Student: The target is a CHAD domain-containing protein from Bacillales: MENLTAEEKQQSVEAFKSIIRKSEKALSHMKTDAPQTRLLEKRMKAARIGAETLLARWEGRELDVCKTDLIEAKKELASLLLTLPSFLKRSKEGSGQRTYIMRRIEAIKVAVFYLDDLIEKIE

The starting nanobody is: QVQLQESGGGSVQAGGSLTLSCAASGYDKGVMLDGWFRQAPGKENEGVAAIVVSTRFTTYADSVKGRFTISRDNAKDTVYLRMNSLKPEDTAIYYCASFYSRRKSKTLDLYWGQGTQVTVSS

Predicted structure:
């Protein structure tokens, strides 16, 4: 995990930013209190925490997130690992969509790894 | 190069139990995630359960929570899915998948098994 290149690190942060941007666009067209809206808001919050966790690890920034939110973010990001691989099974080899999905999976695995380490160290 | 071999599928009556296993070979290292996925006739492939290798963190589809248990034997590179209280709607081809991070090639690999049939009769 510690042997990521600068390019791989940047791609991982950008993958979370892309999740956030797409979620914000979708939310702008949804009802505030709908169950689907609440689920997407949880995913977006988890993606923000994922990006901040990577930036804290790689850039030395302080991470101002409580343990409960770290645990929930880890849970939400891990749940994406149930859905994203199925899209790869259907996507065309070498396509931009396949690359995009692969980069999301990579970013999520790295973030979950660092979240797990961080949660273990916080009392 | 990485090969996944499922076993343990078969036919059972509703309410019965089966345990699937998936043995992996050909890894040099770096398995991050193992999962079970299924495809019922006329339906999309869906995730059933996954385990993050380093933490043993598990996650399940809502439709199987409380009935299915994923586990992994890291020494044997084998992942299991214990399926209890089986229902006819669990009938599907079950696939194992391993998410593998290659450190030096800067690539992510996802490998799928051949699938094993699970049939649950009323």
């Amino acid at each position: 995990m510690e042997n990521l290149t600068a390019e791989e690190k940047q791609q991982s942060v950008e993958a979370f930013k892309s999740i956030i941007r797409k979620s914000e666009k979708a939310l702008s067209h949804m009802k505030t209190d709908a169950p689907q809206t609440r689920l997407l808001e949880k995913r977006m919050k988890a993606a923000r925490i994922g990006a901040e966790t990577l930036l804290a690890r790689w850039e030395g920034r302080e991470l101002d997130v409580c343990k409960t939110d770290l645990i929930e973010a880890k849970k939400e990001l891990a749940s994406l690992l149930l859905t994203l691989p199925s899209f790869l099974k259907r996507s065309k080899e070498g396509s931009g969509q396949r690359t995009y999905i692969m980069r999301r999976i990579e970013a999520i695995k790295v973030a979950v790894f660092y979240l797990d380490d961080l949660i273990e160290k916080i009392e | 190069q990485v090969q996944l071999q499922e076993s343990g599928g078969g036919s059972v009556q509703a309410g019965g139990s089966l345990t699937l296993s998936c043995a992996a070979s050909g890894y040099d290292k770096g398995v991050m995630l193992d999962g079970w996925f299924r495809q019922a006739p006329g339906k999309e492939n869906e995730g059933v359960a996954a385990i993050v290798v380093s933490t043993r963190f598990t996650t399940y589809a809502d439709s199987v929570k409380g009935r299915f248990t994923i586990s992994r034997d890291n020494a044997k590179d084998t992942v299991y899915l214990r399926m209890n209280s089986l229902k006819p709607e669990d009938t599907a081809i079950y696939y194992c998948a391993s998410f593998y991070s290659r450190r030096k090639s800067k690539t992510l690999d996802l490998y799928w098994g051949q699938g094993t049939q699970v049939t649950v009769s009323s």

Tutor: Every structure and change in binding here comes from a model's prediction of the interface, not from measurement.

Student: What do the binder swaps Phe99Arg and Lys106His do in the first step?

Tutor: Predicted affinity decreases, so the starting design remains the current lead. Both swaps lie in the CDR3 loop, but neither design docks reliably, so contacts cannot explain the result.

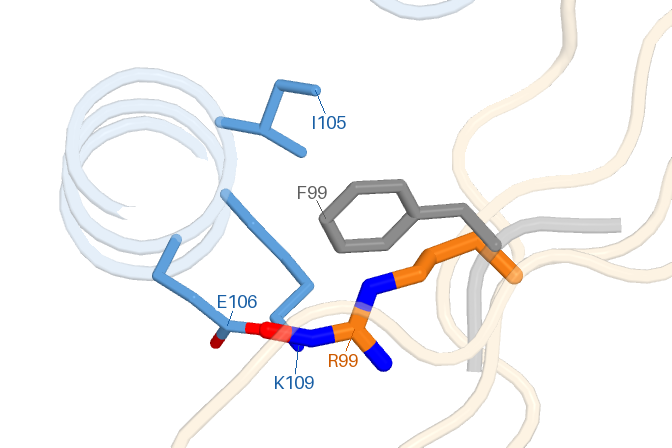
Phe99Arg, with the old side chain in gray, the new one in orange, and target Ile105, Glu106 and Lys109 in blue. Only one of the repeated predictions is pictured each time, with dashes for its possible hydrogen bonds; the description keeps to bonds found in a majority of the models.

Student: What about Phe57Ala in CDR2 with Phe99Met?

Tutor: The pair is predicted to be harmful and is dropped. It removes two aromatic rings, but with the binder's placement still uncertain, the cause is unclear.

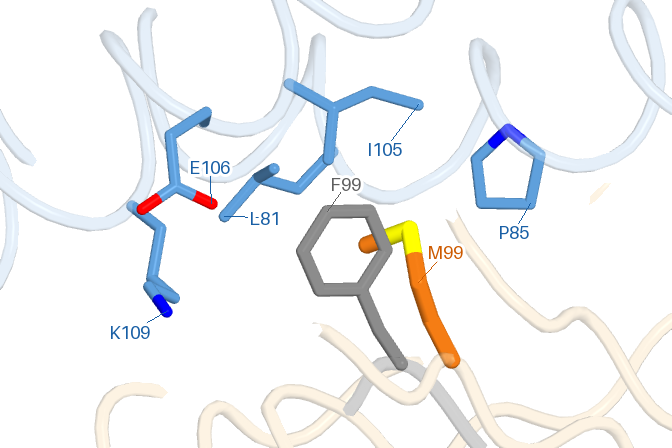
Phe99Met, shown with target Leu81, Pro85 and Ile105.

Student: And Arg103Gly with Leu108Tyr, both in CDR3?

Tutor: Predicted affinity increases, making this the current lead. The binder now has a defined position, with its Tyr108 against target Met102, while its Gly103 has no consistent partner. An aromatic ring suits methionine's flexible, nonpolar side chain, and glycine may let the loop bend differently, so either swap could contribute.

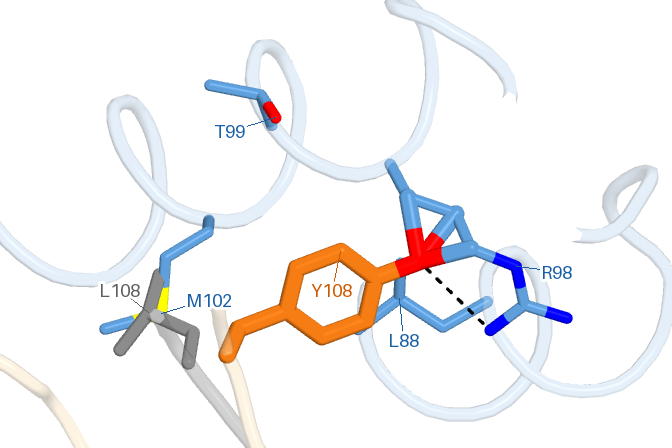
Leu108Tyr, with the old binder laid onto the new pose beside target Leu88, Arg98 and Met102.

Student: How do Phe57Val and Tyr108Phe fare?

Tutor: Predicted affinity decreases sharply, and the lead stands. In the lead, binder Phe57 lies against target Lys74, Ala78 and Val112, and binder Tyr108 against target Met102. Valine offers less surface and phenylalanine lacks the hydroxyl, but the variant cannot be placed reliably enough to tell which loss matters.

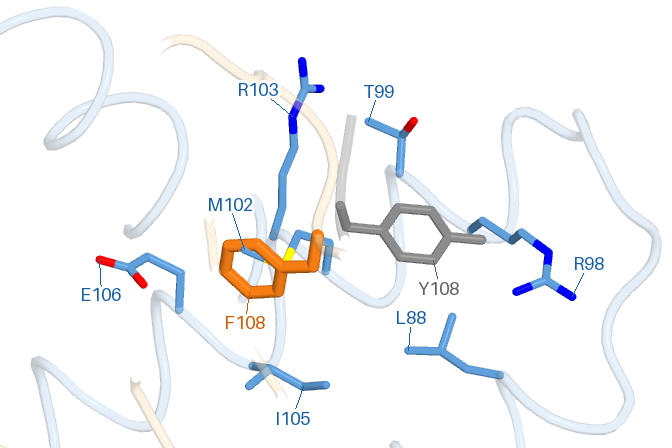
Tyr108Phe, overlaid on the earlier pose with target Arg98, Met102 and Glu106.

Student: What happens with Leu33Val in CDR1 and Phe99Leu?

Tutor: Together they are predicted to be very harmful, so neither is kept. The lead's Leu33 meets target Leu81, and its Phe99 meets target Met102 and Ile105. Shrinking both may underfill this hydrophobic patch, though the variant's own contacts are uncertain.

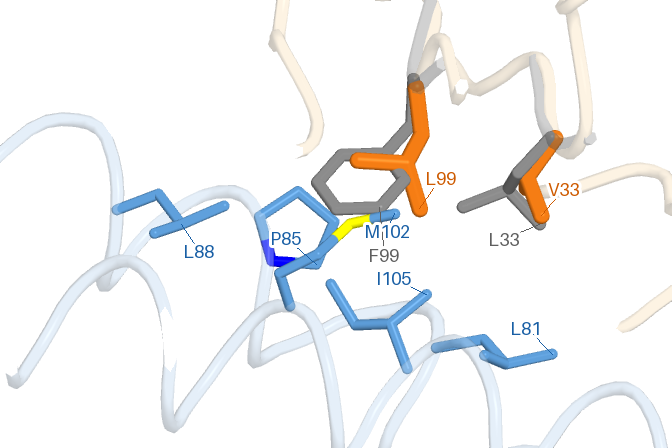
Phe99Leu and Leu33Val, overlaid on the earlier pose with target Leu81, Met102 and Ile105.

Student: And Phe99Val with Lys106Gln?

Tutor: Predicted affinity decreases steeply, leaving the lead unchanged, and the docking becomes unreliable. Binder Lys106 has no regular partner to lose, which suggests that valine is too short to replace Phe99 against target Met102 and Ile105. Still, the two effects are not separated.

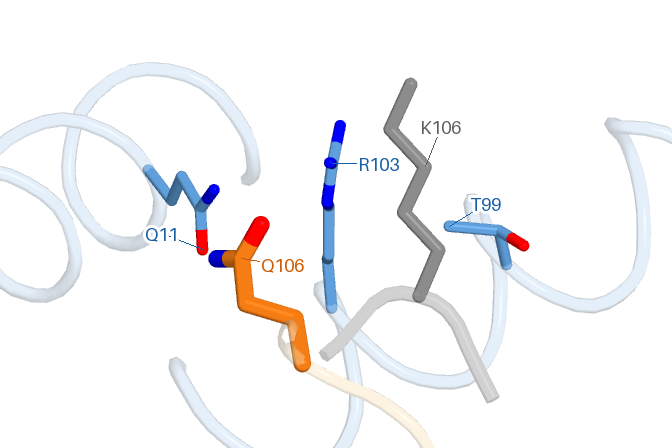
Lys106Gln, overlaid on the earlier pose with target Gln11, Thr99 and Arg103.

Student: What comes of Val52Tyr in CDR2 with Lys106Ala?

Tutor: This step is predicted to be strongly harmful and is discarded. The lead's Val52 rests against target Lys109, where a much larger tyrosine might not fit. That is only an inference, since the variant finds no settled position and also changes residue 106.

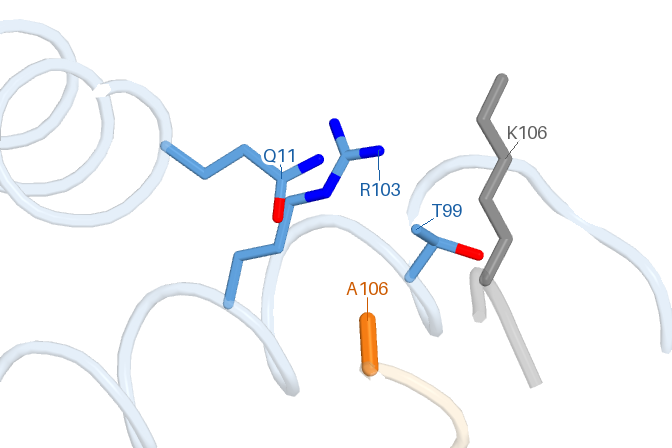
Lys106Ala, overlaid on the earlier pose with target Gln11, Thr99 and Arg103.

Student: How about Ala50Trp and Thr59Ile, both in CDR2?

Tutor: There is a large decrease in predicted affinity, so the lead stays. Its Ala50 just grazes target Leu82, while its Thr59 sits against target Ala78 and Leu82. Greasier side chains might seem to suit that surface, but tryptophan's bulk could crowd it. The variant has no dependable placement to confirm this.

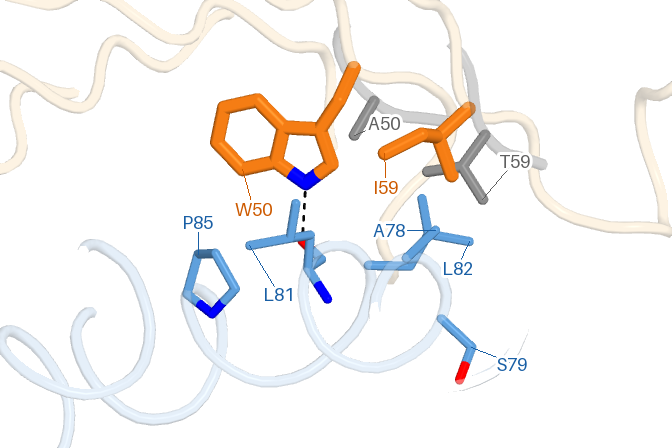
Thr59Ile and Ala50Trp, shown with target Ala78, Leu81 and Leu82.

Student: What do Ser101Phe and Lys106Tyr do in CDR3?

Tutor: They are predicted to be very harmful and are set aside. Neither original residue touches the target consistently, and the variant's position is uncertain, so contacts offer no explanation.

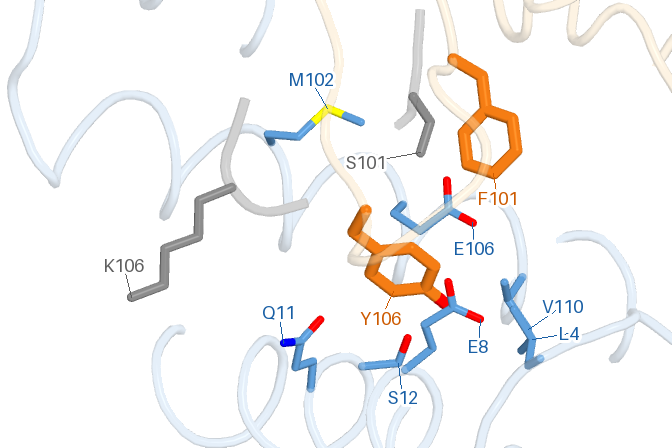
Lys106Tyr and Ser101Phe, overlaid on the earlier pose with target Glu8, Gln11, Met102 and Glu106.

Student: And Val52Ile with Ser105Arg?

Tutor: The pair is predicted to be helpful, and both enter the current lead. Binder Ile52 keeps valine's contact with target Lys109 and also reaches target Leu81 and Val112, so one extra carbon plausibly fills a hydrophobic gap. Binder position 105, in CDR3, has no stable contact before or after, although the arginine may still contribute.

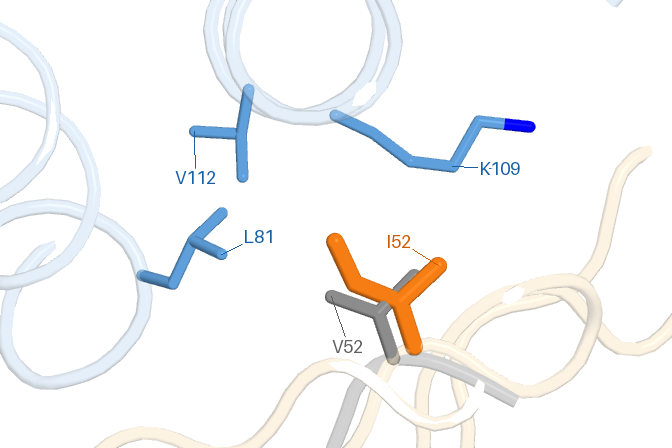
Val52Ile, shown with target Leu81, Lys109 and Val112.

Student: What follows from Phe57Ile and Lys106Ser?

Tutor: Predicted affinity decreases, and the lead is retained. Binder Ile57 still touches target Val112 and picks up Asp116, but loses the target's Lys74 and Ala78. The broad ring seems better at bridging these helical stretches. At binder position 106, neither lysine nor serine engages the target steadily.

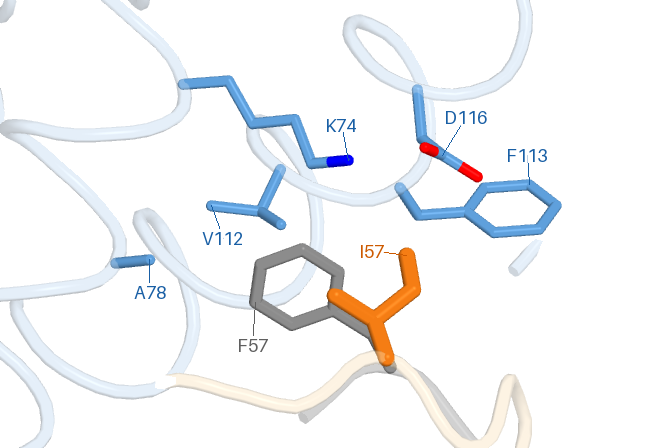
Phe57Ile, shown with target Lys74, Ala78, Val112 and Asp116.

Student: What about Lys106Phe and Leu110Asp in CDR3?

Tutor: Predicted affinity increases, and this becomes the current lead. Unlike lysine, binder Phe106 settles against target Glu8, Gln11 and Glu106. Binder Asp110 keeps leucine's contact with target Leu88, trades target Pro85 for Met102, and forms a salt bridge with the positive target Arg98. Either swap could explain the gain.

The effects also spread. Binder Tyr108 gains a hydrogen bond to target Glu106, and binder Tyr95 and Phe99 reach target Lys89 and Pro85, respectively, while binder Leu33 loosens from target Leu81.

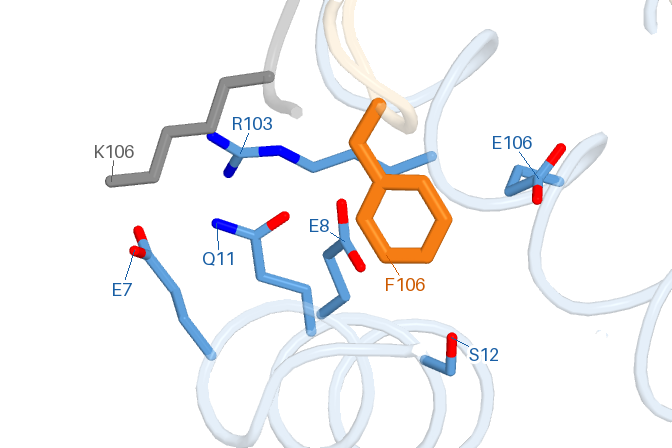
Lys106Phe, shown with target Glu8, Gln11 and Glu106.

Student: How do Leu33Phe and Asp110Leu compare with that?

Tutor: They are predicted to be harmful, so neither carries forward. Binder Phe33 presses on target Leu81 and Pro85, where leucine only brushes the surface. However, restoring binder Leu110 gives up the bridge to target Arg98 for nonpolar contact with target Pro85 and Leu88, possibly a poor trade. Binder Tyr95 and Tyr108 also lose target Lys89 and Met102, and binder Asp109 nears the similarly negative target Glu93.

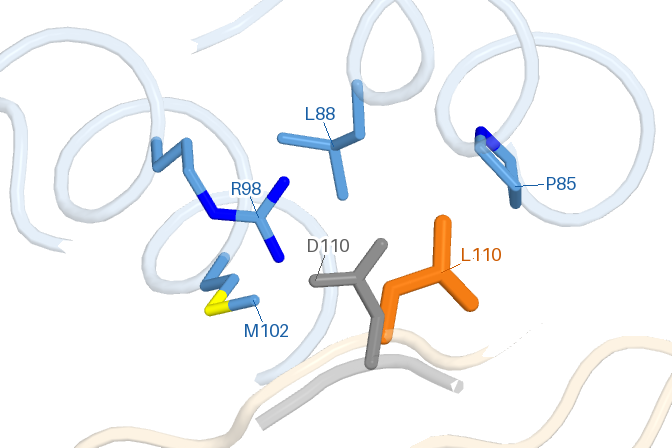
Asp110Leu, shown with target Pro85, Leu88, Arg98 and Met102.

Student: And Phe57Met with Tyr108Asp?

Tutor: Predicted affinity decreases greatly, and the lead holds. The variant no longer docks convincingly. It lacks both the ring spanning target Lys74, Ala78 and Val112 and the tyrosine that covers target Met102 and hydrogen-bonds to target Glu106. Aspartate might also repel that glutamate.

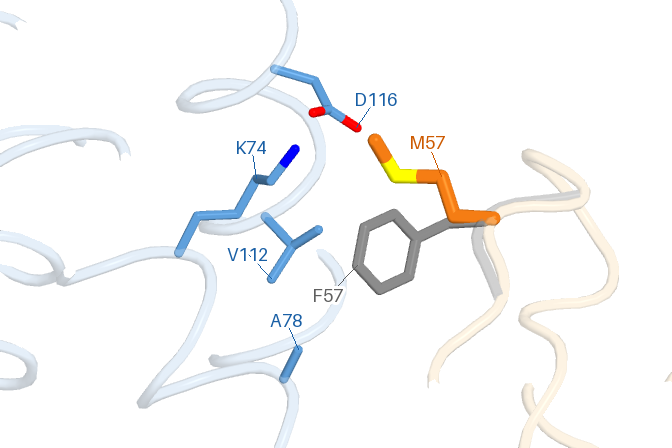
Phe57Met, overlaid on the earlier pose with target Lys74, Ala78 and Val112.

Student: What is the effect of Phe99Glu with Asp110Gly?

Tutor: The step is predicted to be severely harmful and is not kept. Binder Phe99 touches target Pro85, Leu88 and Met102, whereas glutamate retains only the proline, and its charge probably suits this oily patch poorly. Binder Gly110 merely skims target Arg98 and cannot form the salt bridge. Binder Met32, Tyr95 and Arg105 lose contacts too, and binder Asp109 approaches target Glu93.

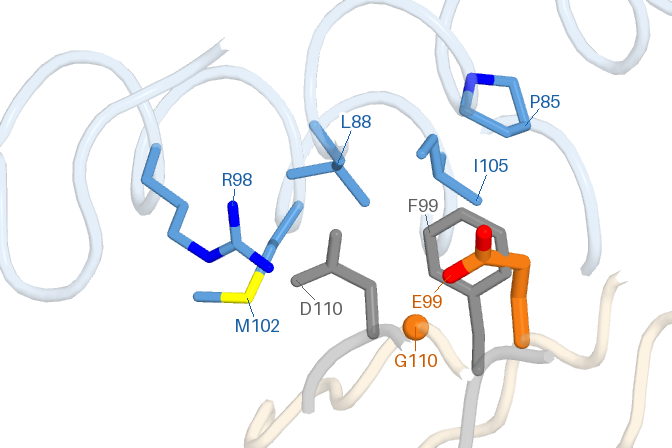
Phe99Glu and Asp110Gly, shown with target Pro85, Leu88, Arg98 and Met102.

Student: What about Ser54Lys in CDR2 with Phe99Leu?

Tutor: Predicted affinity increases, so both join the current lead. Binder Ser54 only grazes target Met1, and Lys54 has no lasting contact. Binder Leu99 keeps target Leu88 and exchanges target Pro85 and Met102 for Ile105, while binder Leu33 and Phe57 close onto target Leu81. That packing may outweigh the contacts lost by binder Met32 and Tyr95, and binder Asp109 nearing target Glu93.

Phe99Leu also appears in the unfavorable pairing with Leu33Val, on an earlier lead, so a pair's result is no verdict on either swap alone.

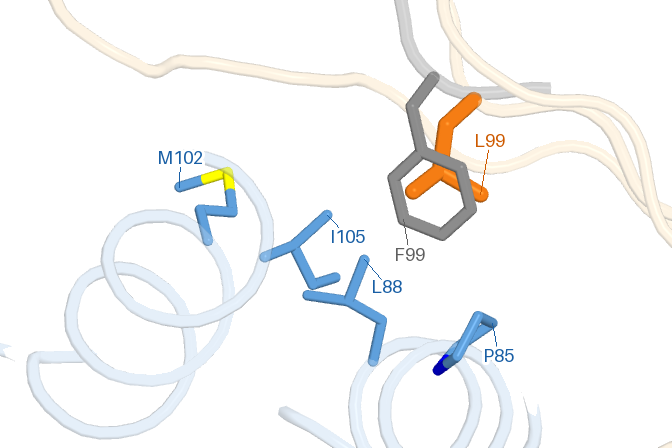
Phe99Leu, shown with target Pro85, Leu88, Met102 and Ile105.

Student: Which design comes out best overall?

Tutor: That latest lead, with a confidently modelled interface and predicted binding far better than at the start. It carries Val52Ile, Ser54Lys, Phe99Leu, Arg103Gly, Ser105Arg, Lys106Phe, Leu108Tyr and Leu110Asp.

Its sequence is: QVQLQESGGGSVQAGGSLTLSCAASGYDKGVMLDGWFRQAPGKENEGVAAIIVKTRFTTYADSVKGRFTISRDNAKDTVYLRMNSLKPEDTAIYYCASLYSRGKRFTYDDYWGQGTQVTVSS

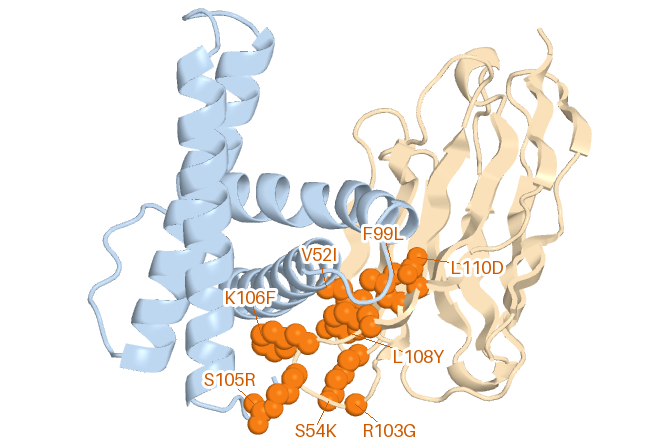
The final complex, with the target in pale blue, the binder in pale orange, and side chains that differ from the start as orange spheres.

Student: So what does this target want from a binder?

Tutor: The predictions favor hydrophobic coverage of its helices. Binder Leu33, Ile52 and Phe57 converge on target Leu81, with the ring also spanning target Ala78 and Val112. Binder Thr59 meets target Leu82, and binder Leu99 covers target Leu88 and Ile105. The binder's framework joins in, with Phe37 and Trp112 around target Pro85.

In CDR3, they favor phenylalanine at 106 against target Glu8 and Gln11, tyrosine at 108 to lie on target Met102 and hydrogen-bond to target Glu106, and aspartate at 110 to pair with target Arg98.

Since every swap comes with a partner, the cautions are tentative. The predictions argue against removing the binder's rings at 57 or 108, putting large aromatics at 50 or 52, placing a charge at 99, or giving up the acid at 110.